The target is the antiterminator LoaP from Eggerthellaceae.

Target sequence: MWYVVQTMAGREFAVQRQIEQFASDDVLDECFVPQYEVQKHLRGEWRTCTAVLFPGYLIVVSDRIAELQAQLKQIPQFASILNNDGTFIPLEPHEVAWIDAFTEKEHRVIGMSEGVIEGDQIVVLKGPLVNRTGWIRKINRRKRTAYLEIEMFGRTIQTKIGLGIVRKR

Starting binder: SALRLLSIKDGIYYFKDENGRPVAAYDRRRDRVYFVVLVGGRLTLEEPETQEELEDLREDVMEELREARRRQ

Structure prediction before any mutation:
Amino acid sequence: MWYVVQTMAGREFAVQRQIEQFASDDVLDECFVPQYEVQKHLRGEWRTCTAVLFPGYLIVVSDRIAELQAQLKQIPQFASILNNDGTFIPLEPHEVAWIDAFTEKEHRVIGMSEGVIEGDQIVVLKGPLVNRTGWIRKINRRKRTAYLEIEMFGRTIQTKIGLGIVRKR
Amino acid sequence: SALRLLSIKDGIYYFKDENGRPVAAYDRRRDRVYFVVLVGGRLTLEEPETQEELEDLREDVMEELREARRRQ
């Protein structure tokens, strides 16, 4: 089962390292920080960068979640598995499916989407935003960035994903 | 990669990318640069979020303004 760990924004990788240090291998199957790819224009060049997809959150995979939480209480930084009054609620199947399908397993990075603009609408042709245009609140074409509101983890999360606009055929 | 002057409307200079679509603007009266962003099918002006973005955008805008003046 996949669960969400909440921490302070900017601490995701530090907390990941602590979780991997304190959790035993028979309790923790995987711990990762989902990221997205974005292209930046700087000094006339485009370069690929990555950023945290869900600021203040990371994912743990475990079938022994209560034992994992007990091990994580030893971490000096704030880190808490999301729960409702002590009940650990796993990610919904559709949340897992989207993250797992679009994050490369070695790096857990969501790649760029490609789309076209037709009139006043965006049509996504490839990538993680295919059939997800309802998440898009704003597009900055020069930054190759779509700004999103995503319902995930029982809340609304504001984030960004790379989006390039190409010519229509 | 370079911006090209597209139009001037109400003292605002609009710049296009290589696909001919507006992506940047310059307000001459305020001496400010903006991204042109698409929000719900409408074009909106938005200030750069960081100093790095501001400097990069301003450099490209001012370079095209100088080149556009030479072409006239």

All structures and outcomes here are computed predictions, not measurements.

## Variant 1

How does the starting minibinder, our first parent, respond to Phe35Tyr/Val37Ser/Glu49Asp?

Result: The variant ranks worse. Tyr35 keeps the ring's packing against target Asn140, Arg142 and Lys143, and Asp49 keeps the salt bridge to target Lys143. The smaller strand residue Ser37 loses valine's contact with target Asn140, a possible cause.

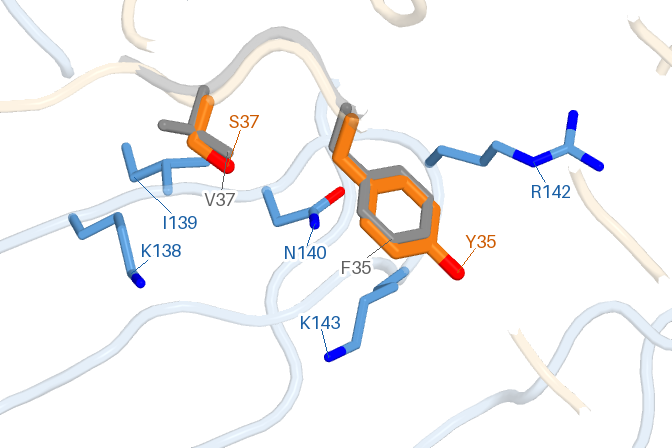
Phe35Tyr/Val37Ser near target Lys138, Asn140, Arg142 and Lys143, with old side chains gray, new ones orange and target residues blue. Throughout, dashed lines are the polar contacts of just the one model drawn; the text counts only contacts that most of the models share.

## Variant 2

What happens when Glu49Gln/Glu53Gln neutralizes a loop acid and a helix acid?

Result: Predicted binding is weaker. Both glutamates pair with target Lys143, whereas neither glutamine holds a steady contact, and the binder sits differently. Since glutamine is similar in size, charge is probably what matters.

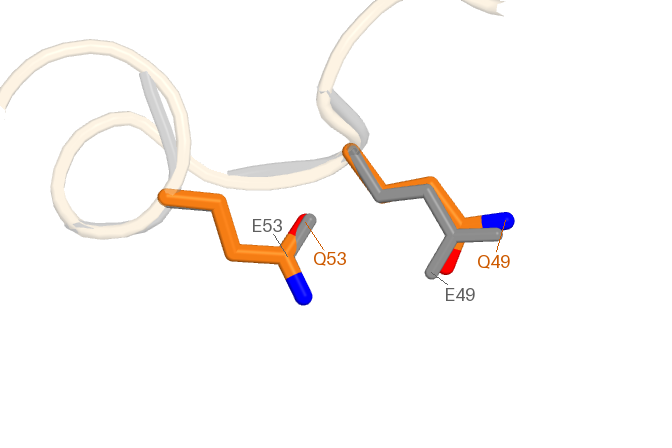
Glu49Gln/Glu53Gln, with the parent superimposed on the variant's pose.

## Variant 3

Where does Glu49Phe/Leu57Ser rank?

Result: It is inferior by the score. The substitutions remove the acid facing target Lys143 and a helix leucine resting against target Arg142. Either loss could matter, but the variant cannot be placed reliably, so its contacts are unknown.

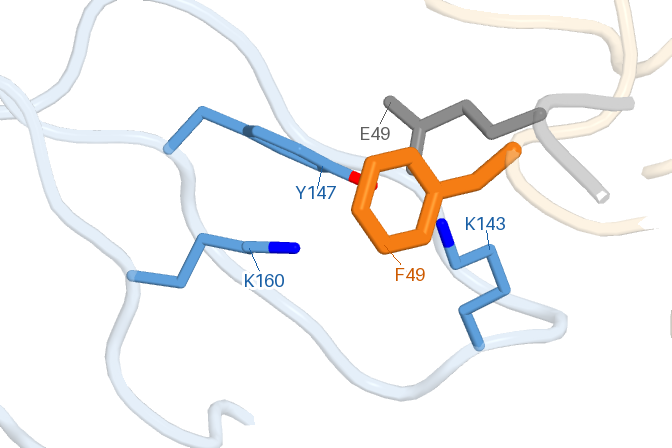
Glu49Phe overlaid on the parent's pose, near target Lys143, Tyr147 and Lys160.

## Variant 4

What does Leu38Lys/Glu53Asp do?

Result: Predicted affinity is lower, and the pose is uncertain. The parent's strand residue Leu38 touches target Ile139 and hydrogen-bonds to it, backbone to backbone. Lysine may suit that nonpolar spot poorly, while the shorter Asp53 may struggle to reach target Lys143.

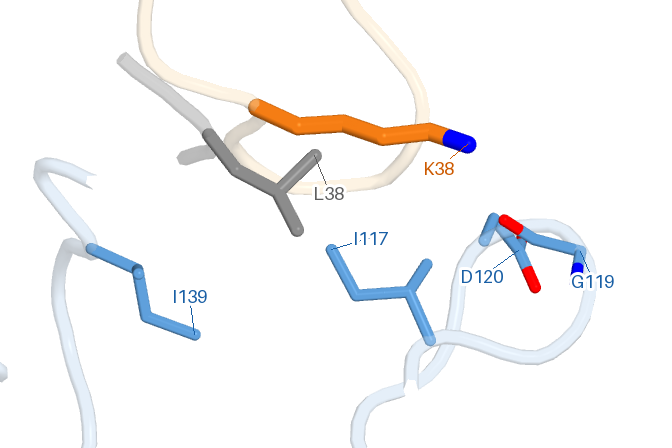
Leu38Lys overlaid on the parent's pose, near target Ile117, Asp120 and Ile139.

## Variant 5

How does Asp17Asn/Phe35Met compare with the parent?

Result: It ranks far worse, with no dependable placement. The binder's loop loses the charge that pairs with target Arg141, and flexible methionine may not reproduce the ring's broad contact with target Asn140, Arg142 and Lys143.

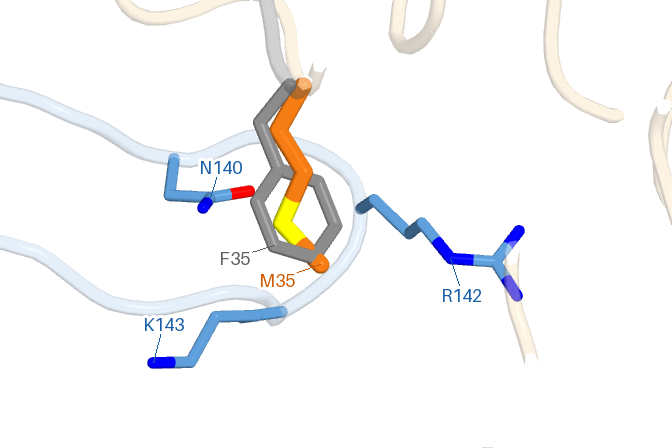
Phe35Met beside target Asn140, Arg142 and Lys143.

## Variant 6

What follows from Val39Leu/Glu46Met, on successive strands?

Result: Predicted binding is far weaker. Both original residues lie against target Lys138, and Glu46 also forms a salt bridge to it. The new arrangement is unresolved, but nonpolar side chains cannot replace that charge pairing.

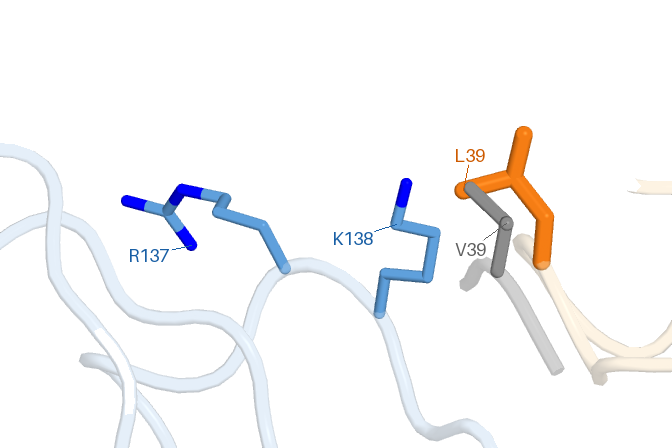
Val39Leu overlaid on the parent's pose, near target Arg137 and Lys138.

## Variant 7

What if Glu49Leu/Asp60Trp exchanges acids for hydrophobic residues?

Result: Predicted affinity is much lower, and no clear pose emerges. The parent's salt bridges from Glu49 to target Lys143 and from helix residue Asp60 to target Arg142 become impossible. Tryptophan's bulk may add to the cost.

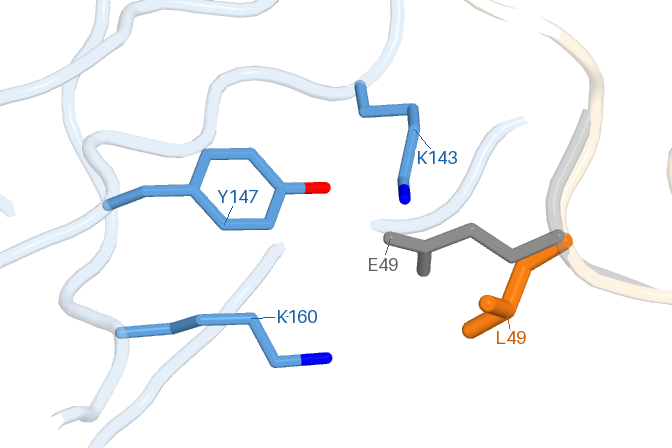
Glu49Leu overlaid on the parent's pose, near target Lys143, Tyr147 and Lys160.

## Variant 8

How much does Glu18Leu/Val23Ala, in a loop and a strand, matter?

Result: The variant is far inferior by the score, and its position is uncertain. In the parent, Glu18 only grazes target Arg144 and Arg167, as Val23 does target Arg141 and Arg142. Such light contacts do not explain the drop.

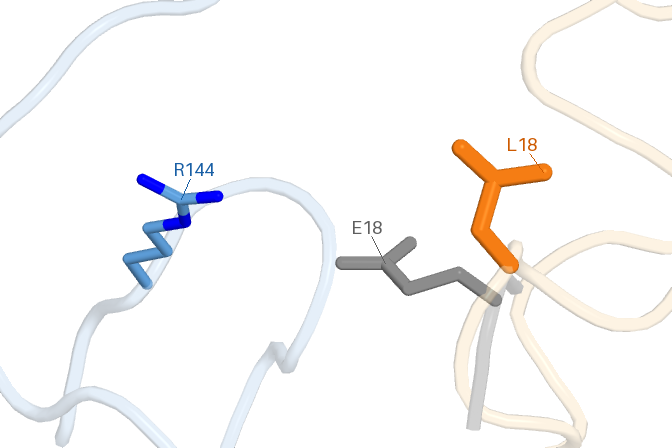
Glu18Leu overlaid on the parent's pose, near target Arg144.

## Variant 9

Which way does Phe35Gln/Glu49Asp/Leu57Tyr move the prediction?

Result: Predicted binding is much weaker, without a trustworthy pose. The parent's Phe35 and Leu57 both lean on target Arg142, so a polar amide and a larger ring may disturb that fit. The acid facing target Lys143 also shortens, although Asp49 reaches it in variant 1.

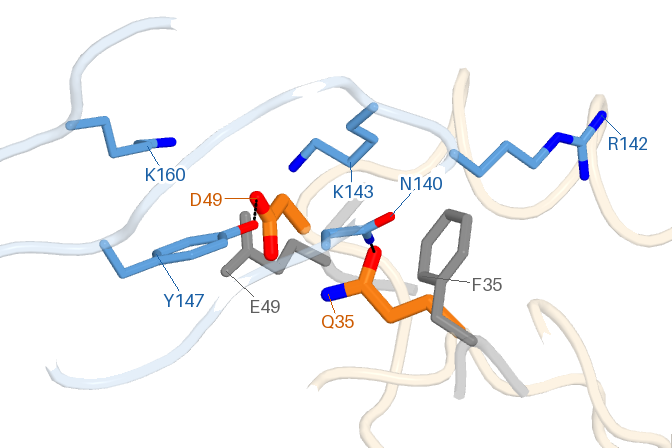
Phe35Gln/Glu49Asp near target Asn140, Arg142 and Lys143.

## Variant 10

What comes of Asn19Asp/Glu46Phe, which adds one acid and removes another?

Result: It ranks far worse and cannot be positioned with confidence. In the parent, loop residue Asn19 hydrogen-bonds to target Arg167, and Glu46 pairs with target Lys138. Losing that salt bridge is a plausible cause, as in variant 6.

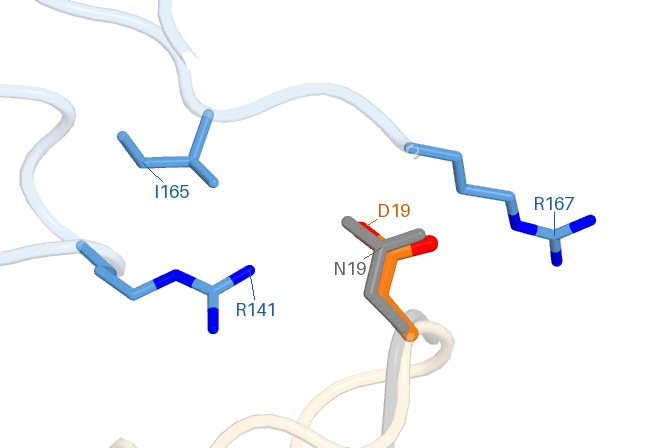
Asn19Asp overlaid on the parent's pose, near target Arg141, Ile165 and Arg167.

## Variant 11

How do the strand substitutions Phe35Tyr/Leu43Asp fare?

Result: Predicted affinity is higher, and this variant becomes the parent. Tyr35 covers the same target residues as phenylalanine, neither Leu43 nor Asp43 steadily touches the target, and binder Asp60 stops packing against target Arg142. These contacts leave the gain unexplained, though extra negative charge may suit so basic a site.

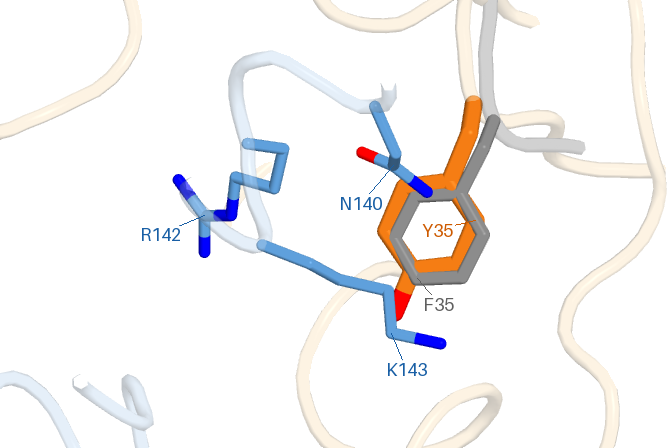
Phe35Tyr beside target Asn140, Arg142 and Lys143.

## Variant 12

What is the effect of Glu53Ile/Asp56Lys in the helix?

Result: Predicted binding is far weaker, with the pose in doubt. The parent's Glu53 pairs with target Lys143, while Asp56 pairs with target Arg142 and hydrogen-bonds to target His41 and the Arg43 backbone. Both acids disappear, and the new lysine probably meets repulsion.

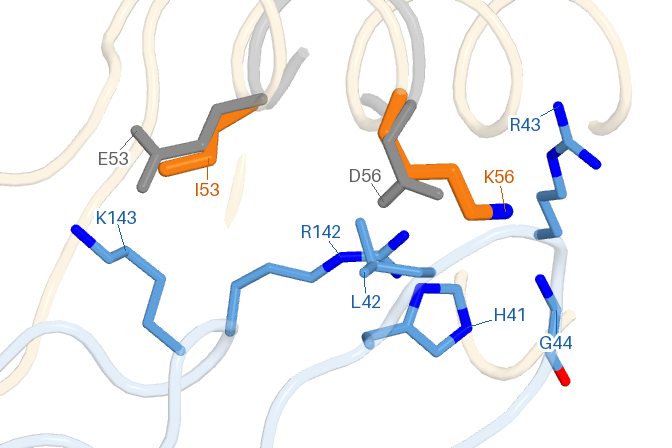
Glu53Ile/Asp56Lys overlaid on the parent's pose, near target His41, Arg43, Arg142 and Lys143.

## Variant 13

Where does Leu3Gln/Glu46Ile land?

Result: It is much inferior by the score. A loop leucine touching target Arg142 turns polar, and the acid paired with target Lys138 turns nonpolar. The new contacts cannot be read reliably, but removing Glu46 again accompanies a large drop.

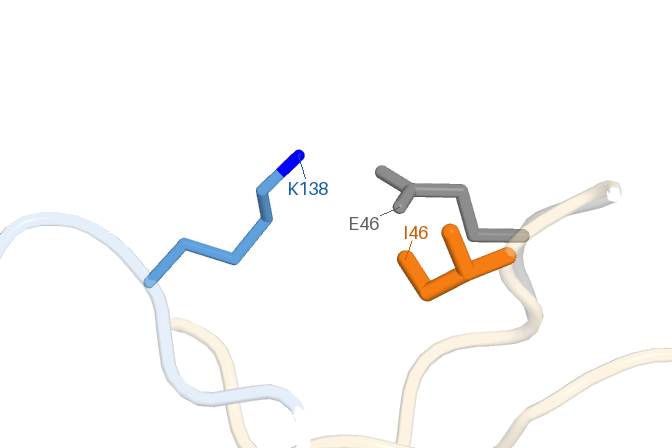
Glu46Ile overlaid on the parent's pose, near target Lys138.

## Variant 14

What happens with Arg21Ile/Asp60Leu, which removes opposite charges?

Result: Predicted affinity is lower. In the loop, Ile21 gives up arginine's hydrogen bond to the target's Ile117 backbone and lies against target Arg141, Ile165, Arg167 and Lys168. Leu60 touches target His41 instead of pairing with target Arg142. Binder Leu3 also loses its packing, and Glu18 and Asn19 lose hydrogen bonds, so the new packing apparently fails to compensate.

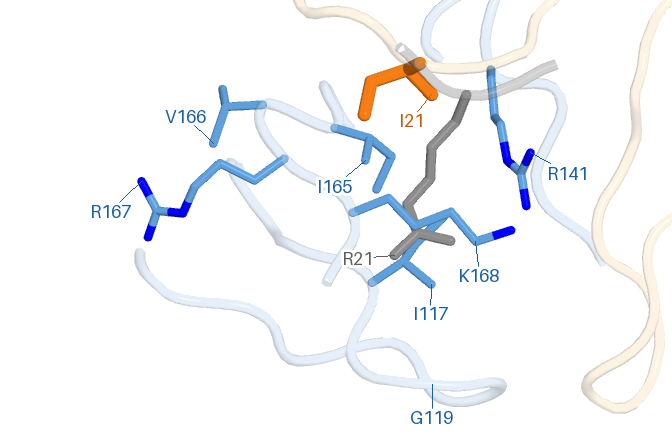
Arg21Ile among target Ile117, Arg141, Ile165, Arg167 and Lys168.

## Variant 15

How does the parent take Asn19Arg/Glu49Gln, both in loops?

Result: The variant ranks far worse, and its placement is unclear. The parent's Asn19 hydrogen-bonds to the target's Ile165 backbone and touches target Arg167, which could repel an arginine. Gln49 also lacks the charge to pair with target Lys143.

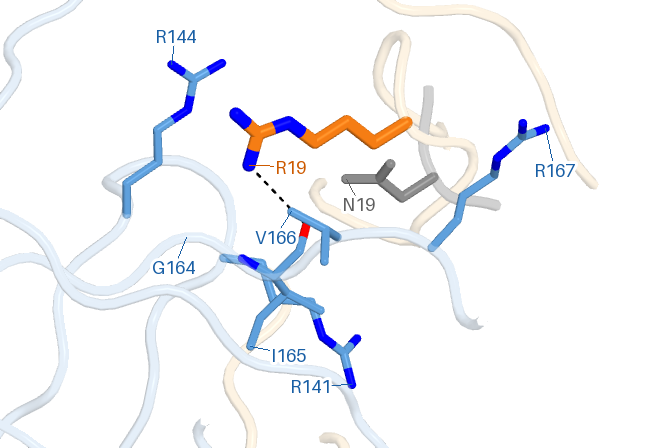
Asn19Arg near target Arg141, Arg144, Ile165 and Arg167.

## Variant 16

What should we expect from Asn19Asp/Leu38Ile?

Result: Predicted binding is stronger, and both substitutions carry forward. Asp19 exchanges asparagine's contacts for a salt bridge with target Arg141. Ile38 keeps the backbone hydrogen bond to target Ile139 while its packing shifts to that same arginine. Neither substitution is isolated, but the outcome suggests that Glu46Phe is the liability in variant 10.

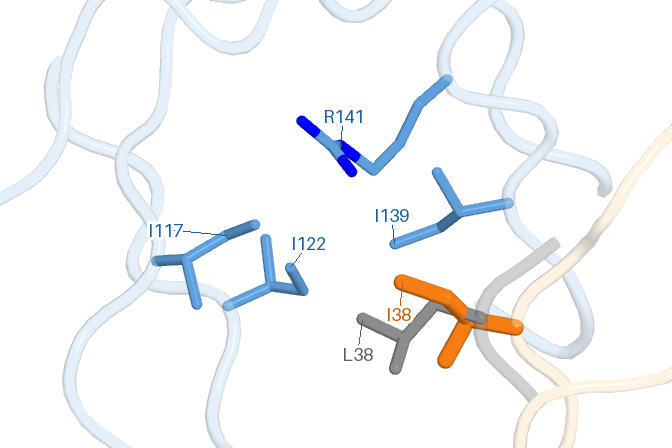
Leu38Ile near target Ile117, Ile122, Ile139 and Arg141.

## Variant 17

How does Arg21Tyr/Arg28Glu/Ile38Phe compare?

Result: It is superior by the score and replaces the parent. Tyr21 retains contact with target Ile117 and Arg141, adds target Ile165 and Val166, and hydrogen-bonds to the target backbone at Ile117 and Val166. Phe38 keeps its backbone bond and moves its packing from target Arg141 to target Ile117, Asp120, Ile122 and Ile139.

Binder Val23 gains packing against target Arg142, while binder Asp56 loses its salt bridge there. The rings plausibly fill a largely nonpolar patch, although loop residue Glu28, like the arginine before it without steady contact, could contribute through overall charge.

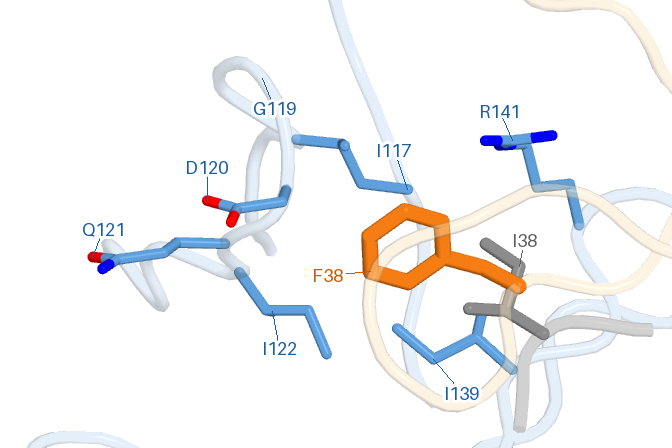
Ile38Phe among target Ile117, Asp120, Ile122 and Ile139.

## What the predictions favor

Variant 17 is the best design and ranks far better than the start, carrying Asn19Asp/Arg21Tyr/Arg28Glu/Phe35Tyr/Leu38Phe/Leu43Asp.

Final sequence: SALRLLSIKDGIYYFKDEDGYPVAAYDERRDRVYYVVFVGGRDTLEEPETQEELEDLREDVMEELREARRRQ

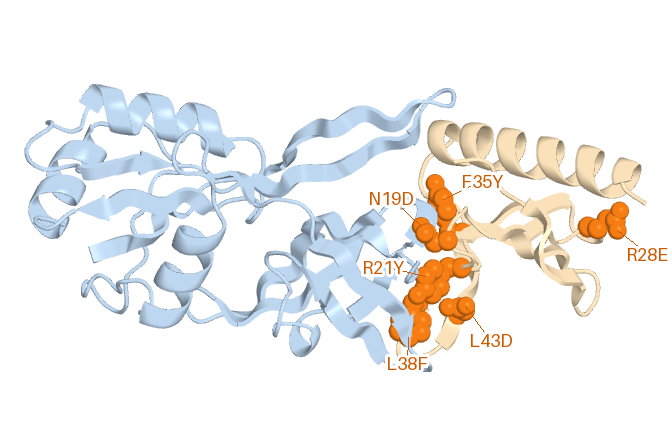
The final complex, with the target pale blue, the binder pale orange and side chains that differ from the start as orange spheres.

The predictions favor acids facing LoaP's basic residues. In the final model, binder Asp43 pairs with target Arg141, Glu46 with target Lys138, Glu49 and Glu53 with target Lys143, and Asp60 with target Arg142. Binder Asp56 hydrogen-bonds to target His41 and Arg43, and Asp19 now rests against target Val166 and Arg167.

They also favor aromatic side chains at binder positions 21 and 38, against the target's isoleucines, and at 35, across target Asn140, Arg142 and Lys143. Binder valines 37 and 39 pack against target Lys138, flanking the backbone hydrogen bond to target Ile139.

Because every variant combines substitutions, these preferences are inferences. They argue against removing the acids at binder positions 46, 49, 53, 56 and 60, adding positive charge at 19, 38 or 56, or giving up the ring at 35.